The target is a RanBP2-type domain-containing protein from Paramecium, and the binder is a nanobody.

Target sequence: MLFNIVASDSEKLYEKENPTYDEIIRFIKDQMNIVSPLLTYIDDDGKSYYVNCTNDINEIRKKLSIIKKVNLYIALQSWTCAFCTYEENTEEKCEVCGQKKK

Starting nanobody: QWQLVESGGGLVQAGGSLRLSCTASGFTFSYWNNGWYRQTAGNEREWVAFIGTSGTTYYADSVKGRFTISRDNAKNTVYLQMNSLKPEDTAVYYCAAKNSRVAIGGGALTYWGQGTPVTVSS

Co-folded model of the target and the binder:
């Protein structure tokens, strides 16, 4: 498996045949200085999956028809708009009502 | 080769209507949050309307009651029905797909269309 680990301002390649979740998390801690990352995979049809355990990594491997680089995204913390209650904001202003994050 | 393609823009008189379309290819559009944004020269892109993966719709105050966002999943297409158009609605309109589970530098992972211009004459 060849993973491209994508954070907000950096990315690192990680390659191992059958990695465990804990091995990937340790790599991210050691090489990217990020503790307790939230990992996301987006499949070829655009569907998102959280990656929280080794079984999730194995499910990604089963979907691959050929060896290729797979992006794993480290999510920023989402926030809930105090005005309109939209809960999946990640930008400075709410996507729905335009109010700034408190 | 994921693409978003807008269509339906043009010249219209104030008080008139237009229907914008945005069709996604290469991926399933409804797995993403979908929205319409607009931009005038020299200004930042402004949010207009938004439809979440659940189908819940949201509108900017400036367009509430005049614009309607909708989605046809079978056609992989999102629409913006624009009624009672005003000269201040003149802009390039962009559709977007935003992934709420992925945040990268500066915000959610976003794919943009190339834009469709709308001009509202007085």
């Amino acid at each position: 498996m060849l993973f491209n680990i994508v954070a907000s301002d950096s990315e690192k390649l990680y390659e191992k045949e059958n990695p465990t979740y804990d091995e990937i998390i340790r790599f991210i801690k050691d090489q990217m200085n990020i503790v307790s990352p939230l990992l996301t995979y987006i499949d070829d049809d655009g569907k998102s999956y959280y990656v929280n355990c080794t079984n999730d990594i194995n499910e990604i491997r089963k979907k691959l028809s050929i060896i290729k680089k797979v992006n794993l995204y480290i999510a920023l913390q989402s926030w809930t708009c105090a005005f309109c209650t939209y809960e999946e904001n990640t930008e400075e202003k709410c996507e729905v009502c335009g109010q700034k994050k408190k | 080769q994921w693409q978003l393609v807008e269509s339906g823009g043009g010249l219209v008189q104030a008080g008139g209507s237009l229907r914008l379309s945005c069709t996604a290819s290469g991926f399933t559009f409804s797995y993403w949050n979908n929205g319409w944004y607009r931009q005038t020269a020299g200004n930042e892109r402004e949010w207009v309307a938004f439809i979440g993966t659940s189908g819940t719709t949201y509108y900017a105050d400036s367009v509430k009651g005049r614009f309607t966002i909708s989605r046809d999943n079978a056609k992989n297409t999102v629409y913006l029905q624009m009624n009672s158009l005003k000269p201040e609605d003149t802009a390039v309109y962009y559709c977007a797909a935003k992934n709420s589970r992925v945040a990268i530098g500066g915000g959610a992972l976003t794919y943009w269309g190339q834009g469709t211009p709308v001009t509202v004459s007085s």

Numbering runs sequentially along each chain, not by an antibody scheme. The target's site combines a strand surface (Thr40, Ile42, Tyr73) with loops carrying Ser8, Leu76, Tyr86 and the acidic Asp45, Glu88, Glu91 and Glu95.

All structures and binding outcomes here are computed rather than measured. Each nanobody mutant is made from, and compared with, the best design so far, called the template.

## Mutant 1

In CDR1, Tyr31 rests against target Asp45, Gly46 and Lys47. In CDR3, Gly105 pairs backbones with target Ser8, and Gly107 grazes target Glu91. What happens with glutamate in place of Tyr31, glutamine in place of Gly105 and aspartate in place of Gly107?

Prediction: The combination is severely damaging, and no reliable complex emerges. Losing the ring and adding negative charges near acidic loops may both contribute.

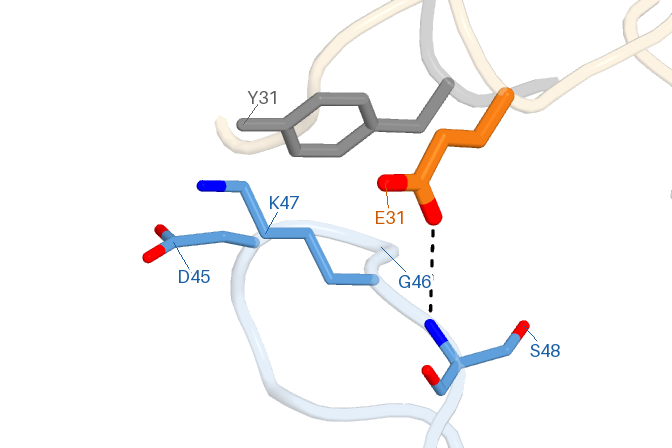
Glutamate in place of Tyr31 near target Asp45 and Lys47, with the old side chain gray, the new orange and target residues blue. These views use one predicted model apiece and draw its polar contacts as dashes; the description keeps to bonds found in a majority of the models.

## Mutant 2

CDR3's Asn99 hydrogen-bonds to target Ser48, while the same two glycines meet target Ser8 and Glu91. What about leucine in place of Asn99, arginine in place of Gly105 and lysine in place of Gly107?

Prediction: This mutant is advantageous and becomes the template. Leu99 lies against target Ile42, Arg105 keeps the backbone bond, and Lys107 only brushes target Glu91, to which the binder's Ala108 backbone now bonds. Nonpolar packing or added positive charge could explain the gain.

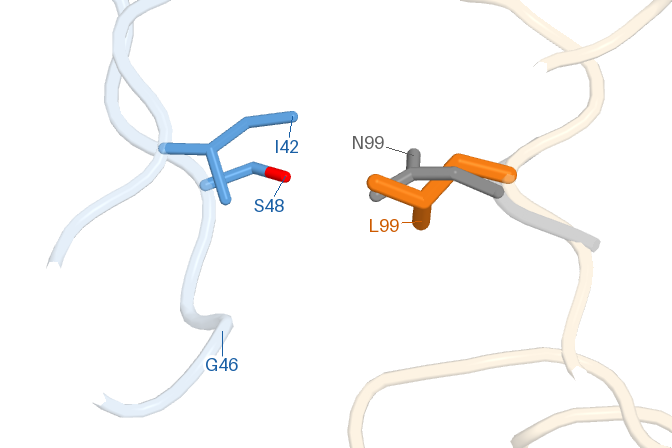
Leucine in place of Asn99, beside target Ile42 and Ser48.

## Mutant 3

Phe29 in CDR1 has no lasting target contact, and Val102 in CDR3 touches target Tyr73. How do leucine in place of Phe29 and isoleucine in place of Val102 fare?

Prediction: They are advantageous together, and both enter the template. Ile102 reaches target Thr40, Tyr73 and Ala75. Its extra carbon probably covers this surface better, though Leu29 could act indirectly.

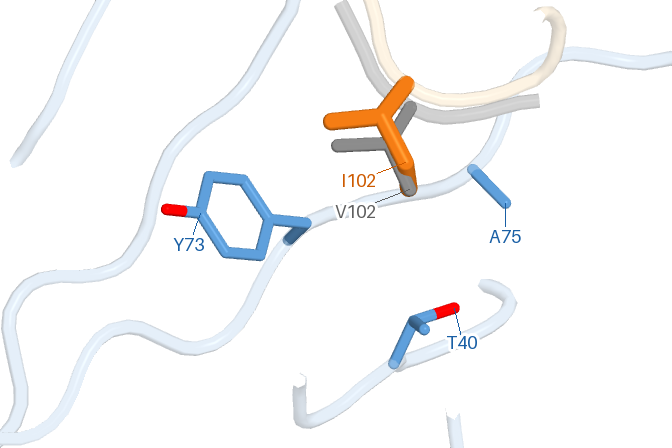
Isoleucine in place of Val102, with target Thr40, Tyr73 and Ala75.

## Mutant 4

Tyr31 covers the target's Asp45 turn, and Leu99 meets target Ile42. What follows from aspartate in place of Tyr31 and isoleucine in place of Leu99?

Prediction: The pair is highly damaging, leaving no credible binding arrangement. An acid again replaces the ring beside an acidic turn, a plausible cause, although isoleucine's branching may also matter.

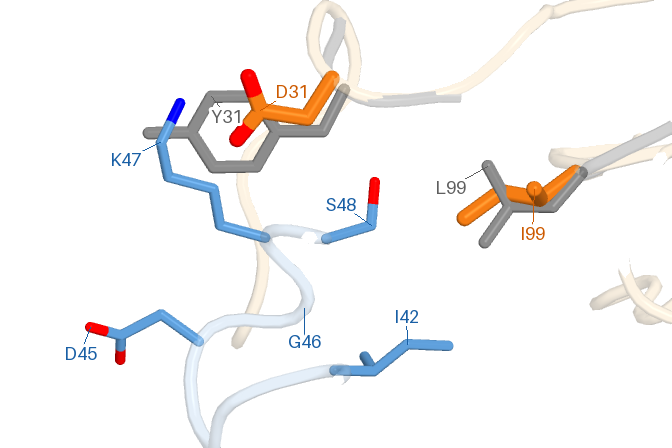
Aspartate in place of Tyr31 and isoleucine in place of Leu99, near target Asp45 and Ile42.

## Mutant 5

CDR3's Arg101 hydrogen-bonds to target Tyr50 and Leu76 and touches Ser78. Ile102 sits on the strand surface. What do asparagine in place of Arg101 and valine in place of Ile102 do?

Prediction: They are damaging. Asn101 keeps only the backbone pairing with target Leu76, and Val102 misses target Ala75. Reduced packing may contribute, as may hydrogen bonds lost by binder Trp2 and Ser100.

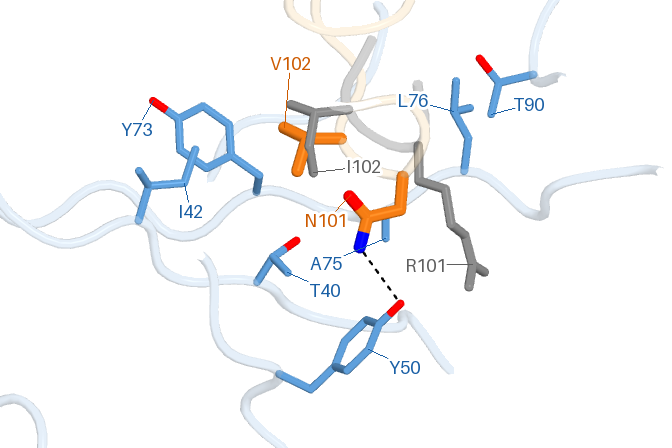
Asparagine in place of Arg101 and valine in place of Ile102, near target Tyr50, Tyr73 and Leu76.

## Mutant 6

Phe50 in CDR2 contacts target Tyr86 and Val96, and Ala103 in CDR3 contacts target Ser8 and Leu76. What about tyrosine in place of Phe50 and methionine in place of Ala103?

Prediction: The pair is tolerated, leaving the template unchanged. Tyr50 hydrogen-bonds to target Glu95, and Met103 reaches target Glu91. Contacts lost by binder Ser100 and Ile102 may offset these additions.

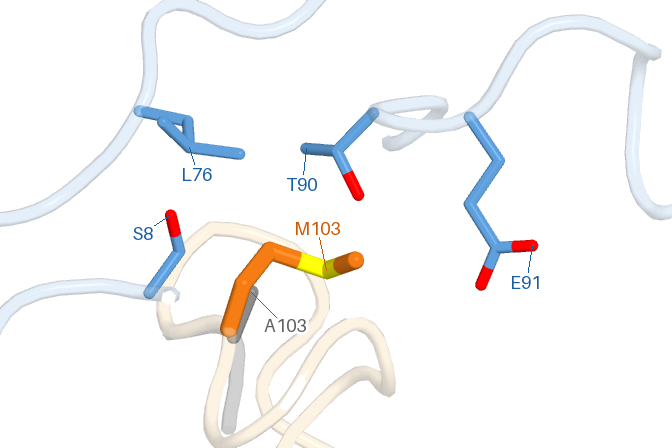
Methionine in place of Ala103, among target Ser8, Leu76 and Glu91.

## Mutant 7

In CDR1, Thr28 hydrogen-bonds to target Asp45 through backbone and side chain, and Trp32 bonds to target Gly46's backbone. CDR3's Ala108 skims target Glu91. How do lysine in place of Thr28, phenylalanine in place of Trp32 and arginine in place of Ala108 fare?

Prediction: This set is strongly damaging. Lys28 keeps the backbone bond, Phe32 merely leans on target Gly46, and Arg108 finds no steady partner. Losing the hydroxyl and indole hydrogen bonds probably matters, and extra positive charge does not compensate.

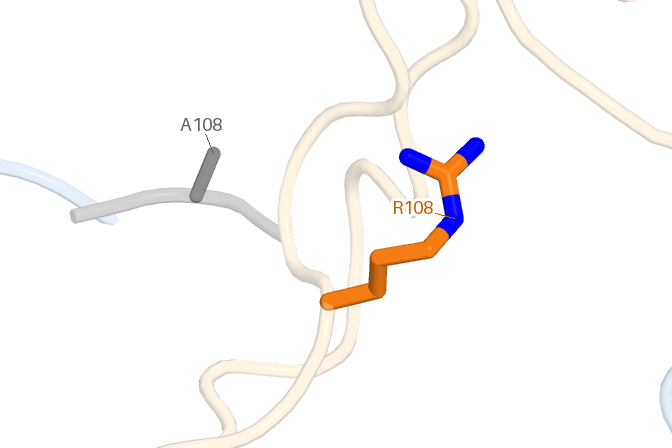
Arginine in place of Ala108, with the old binder laid onto the new pose and no target residue close enough to draw.

## Mutant 8

Trp32 bonds to target Gly46, while Lys107 hardly reaches target Glu91. What comes of serine in place of Trp32 and asparagine in place of Lys107?

Prediction: The effect is severely damaging, with no dependable complex. Serine is probably too small to replace the indole's bulk or reach its partner, though the lost lysine is not tested separately.

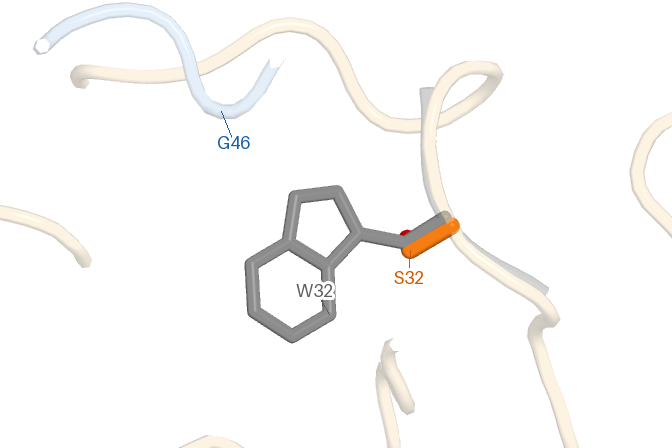
Serine in place of Trp32, beside target Gly46.

## Mutant 9

Ile102 covers target Thr40, Tyr73 and Ala75, Ala103 touches target Ser8 and Leu76, and Arg105 pairs backbones with that serine. What about glutamine in place of Ile102, threonine in place of Ala103 and tyrosine in place of Arg105?

Prediction: Together they are highly damaging, and the nanobody cannot be placed with confidence. A polar amide may suit the packing at 102 poorly, but any of the three could contribute.

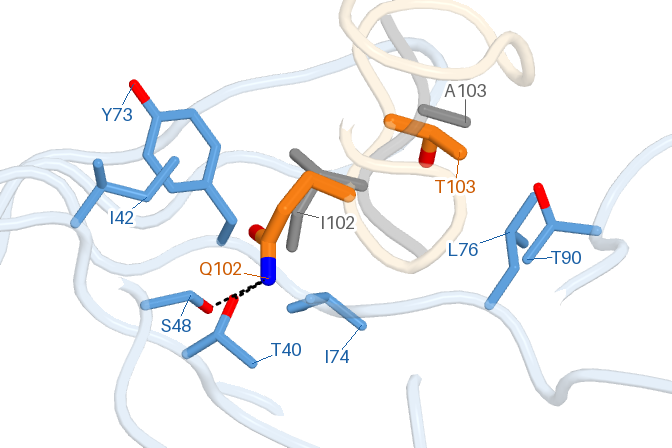
Glutamine in place of Ile102 and threonine in place of Ala103, near target Thr40, Tyr73 and Leu76.

## Mutant 10

CDR2's Tyr58 lies against target Tyr86 and Val96. Arg101 bonds to target Tyr50 and Leu76, and Ala103 touches target Ser8 and Leu76. What happens with threonine in place of Tyr58, valine in place of Arg101 and asparagine in place of Ala103?

Prediction: The trio is tolerated but not adopted. Thr58 still touches target Val96, and Asn103 target Leu76. Val101 meets target Ala75 and keeps the backbone pairing with Leu76, suggesting that arginine's side-chain bonds are dispensable.

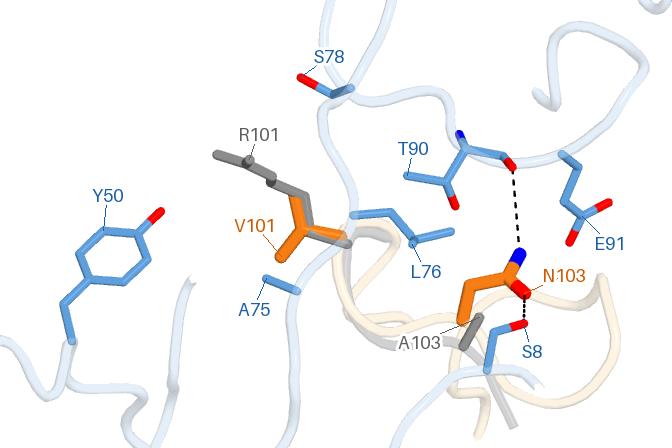
Valine in place of Arg101 and asparagine in place of Ala103, near target Ser8, Ala75 and Leu76.

## Mutant 11

In CDR3, Ser100 hydrogen-bonds to target Tyr86, Thr90 and Glu95 and touches Glu88. Gly106's backbone bonds to target Ser8. How do glutamine in place of Ser100 and histidine in place of Gly106 fare?

Prediction: They are tolerated, and the template stands. Gln100 keeps every partner except target Glu95, while His106 loses steady contact. Binder Tyr37 picks up a bond to that glutamate, perhaps compensating.

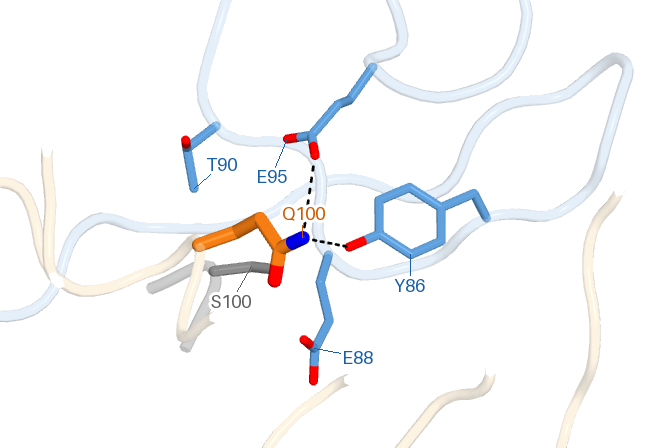
Glutamine in place of Ser100, among target Tyr86, Glu88, Thr90 and Glu95.

## Mutant 12

Tyr31 rests on the target's Asp45 turn, CDR3's Lys98 forms a salt bridge with target Glu95, and Ser100 bonds to the same glutamate. What follows from lysine in place of Tyr31, arginine in place of Lys98 and arginine in place of Ser100?

Prediction: Severely damaging, these mutations yield no trustworthy complex. A base at 31 fares as poorly as the acids, hinting that the ring matters, although the arginines might also crowd the interface.

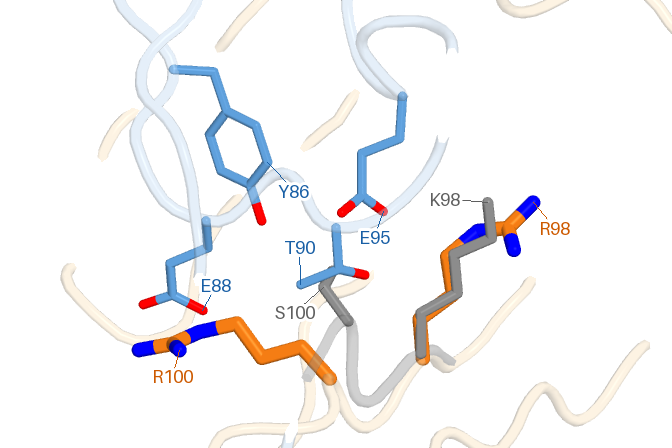
Arginines in place of Lys98 and Ser100, laid onto the template's pose near target Tyr86, Glu88 and Glu95.

## Mutant 13

Arg101 engages target Tyr50, Leu76 and Ser78, while Ile102 meets target Thr40, Tyr73 and Ala75. What about asparagine in place of Arg101 with phenylalanine in place of Ile102?

Prediction: This pairing is damaging. Asn101 retains only its backbone bond, and Phe102 trades target Ala75 for Ser48. The ring may fit less well, but Asn101, shared with mutant 5, could explain both setbacks.

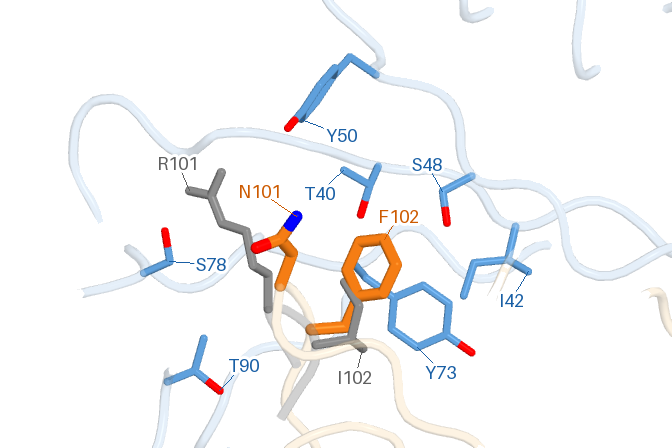
Asparagine in place of Arg101 and phenylalanine in place of Ile102, near target Ser48, Tyr50 and Tyr73.

## Mutant 14

Arg105 pairs backbones with target Ser8, and Ala108 grazes target Glu91. What do histidine in place of Arg105 and valine in place of Ala108 do?

Prediction: They are tolerated, without replacing the template. His105 keeps the pairing, which apparently needs no arginine. Val108 adds packing and a backbone bond to target Glu91, perhaps balanced by the loss of binder Lys98's salt bridge and an Arg101 hydrogen bond.

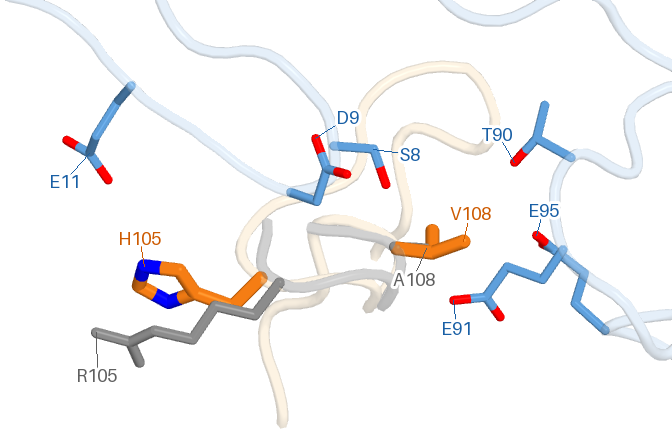
Histidine in place of Arg105 and valine in place of Ala108, near target Ser8 and Glu91.

## Mutant 15

Phe50 sits against target Tyr86 and Val96, with Ala108 just reaching target Glu91. How do tryptophan in place of Phe50 and valine in place of Ala108 fare?

Prediction: The mutant is tolerated but not kept. Trp50 only brushes target Glu95, while Val108 presses against target Glu91. Phenylalanine's packing therefore seems nonessential.

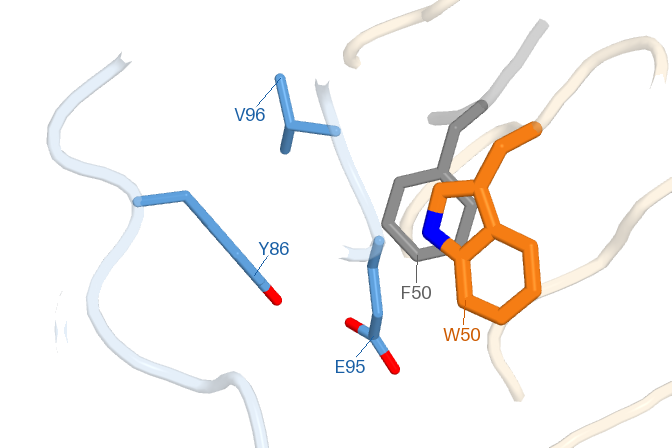
Tryptophan in place of Phe50, with target Tyr86, Glu95 and Val96.

## Mutant 16

CDR1's Asn33 hydrogen-bonds to target Tyr86, Ile102 covers the strand surface, and Gly106 bonds to target Ser8. What comes of methionine in place of Asn33, glutamine in place of Ile102 and histidine in place of Gly106?

Prediction: The result is strongly damaging, with no convincing complex. Since His106 is tolerated in mutant 11, suspicion falls on the polar Gln102 or on Met33, which lacks asparagine's hydrogen-bonding amide.

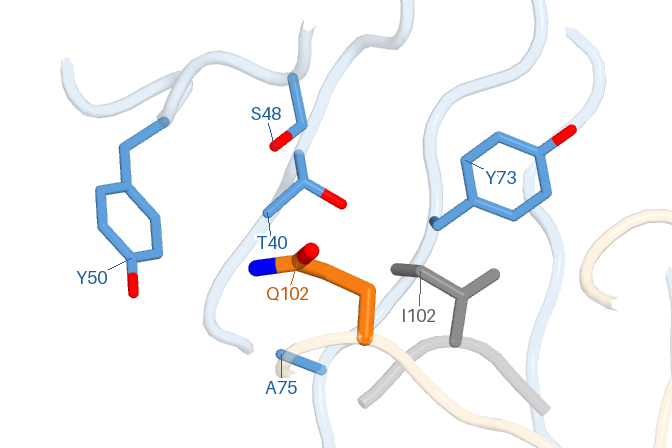
Glutamine in place of Ile102, near target Thr40, Tyr73 and Ala75.

## Mutant 17

Ala103 touches target Ser8 and Leu76, and Lys107 skims target Glu91. What about leucine in place of Ala103 and asparagine in place of Lys107?

Prediction: The pair is tolerated, so the template stays. Leu103 keeps target Leu76, and Asn107 has no steady partner. The lysine appears expendable, which points to losing Trp32 as mutant 8's main problem.

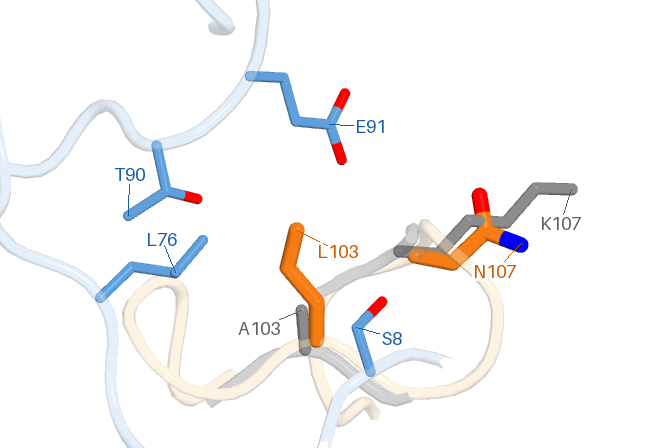
Leucine in place of Ala103 and asparagine in place of Lys107, near target Leu76 and Glu91.

## Mutant 18

Ala103 rests on target Ser8 and Leu76, while Ala108 lightly contacts target Glu91. What happens with arginine in place of Ala103 and proline in place of Ala108?

Prediction: The combination is advantageous and becomes the template. Arg103 keeps alanine's partners, hydrogen-bonds to target Thr90 and forms a salt bridge with target Glu91. Methionine also reaches that glutamate without a gain, so the charged tip plausibly helps. Pro108 makes no steady contact but might stiffen the loop.

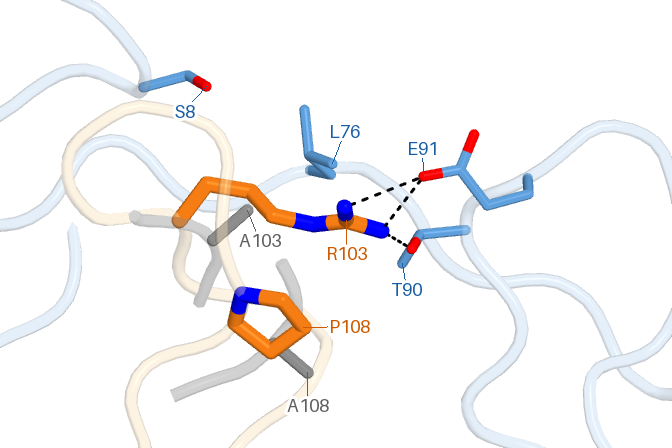
Arginine in place of Ala103 and proline in place of Ala108, near target Thr90 and Glu91.

## Mutant 19

Phe50 now has no lasting target contact, while Arg101 still engages target Tyr50, Leu76 and Ser78. How do leucine in place of Phe50 and tyrosine in place of Arg101 fare?

Prediction: They are tolerated but not carried forward. Leu50 touches target Tyr86. Tyr101 bonds to target Ser48, lies against Glu88 and preserves the backbone pairing with Leu76. Both positions seem able to exchange one contact for another.

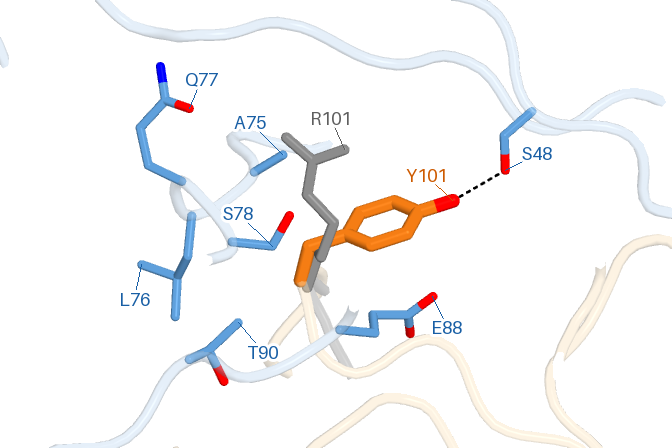
Tyrosine in place of Arg101, among target Ser48, Leu76 and Glu88.

## What the target wants

The best design is mutant 18, predicted to be far better than the start, with moderate confidence in its interface. It carries Leu29, Leu99, Ile102, Arg103, Arg105, Lys107 and Pro108.

Final nanobody: QWQLVESGGGLVQAGGSLRLSCTASGFTLSYWNNGWYRQTAGNEREWVAFIGTSGTTYYADSVKGRFTISRDNAKNTVYLQMNSLKPEDTAVYYCAAKLSRIRIRGKPLTYWGQGTPVTVSS

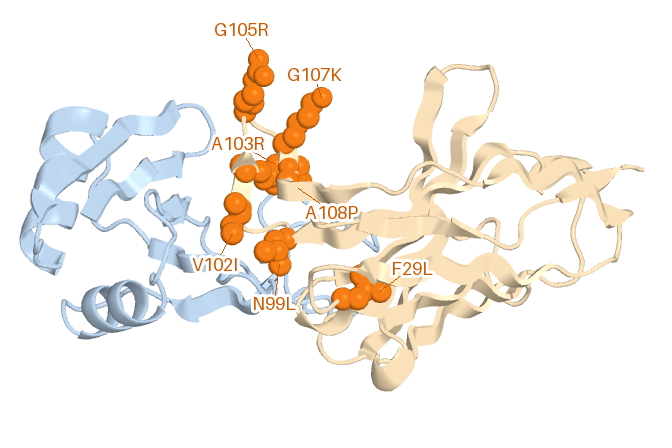
The final complex, with the target pale blue, the binder pale orange and side chains that differ from the start as orange spheres.

The predictions favor a CDR1 that grips the target's Asp45 turn with a hydroxyl at 28, a tyrosine ring at 31 and an indole at 32, alongside a polar Asn33. In CDR3, they favor a medium-sized hydrophobic residue at 102 against target Tyr73, and arginine at 103 reaching target Thr90 and Glu91. Binder positions 101 and 105 pair backbones with target Leu76 and Ser8 and accept some variety in side chain, as do positions 50 and 107.

Because mutations always come in groups, individual roles remain inferences. With that caution, the predictions argue against removing the rings at binder positions 31 and 32, against glutamine at 102 or asparagine at 101, and against adding positive charge at the expense of CDR1's contacts.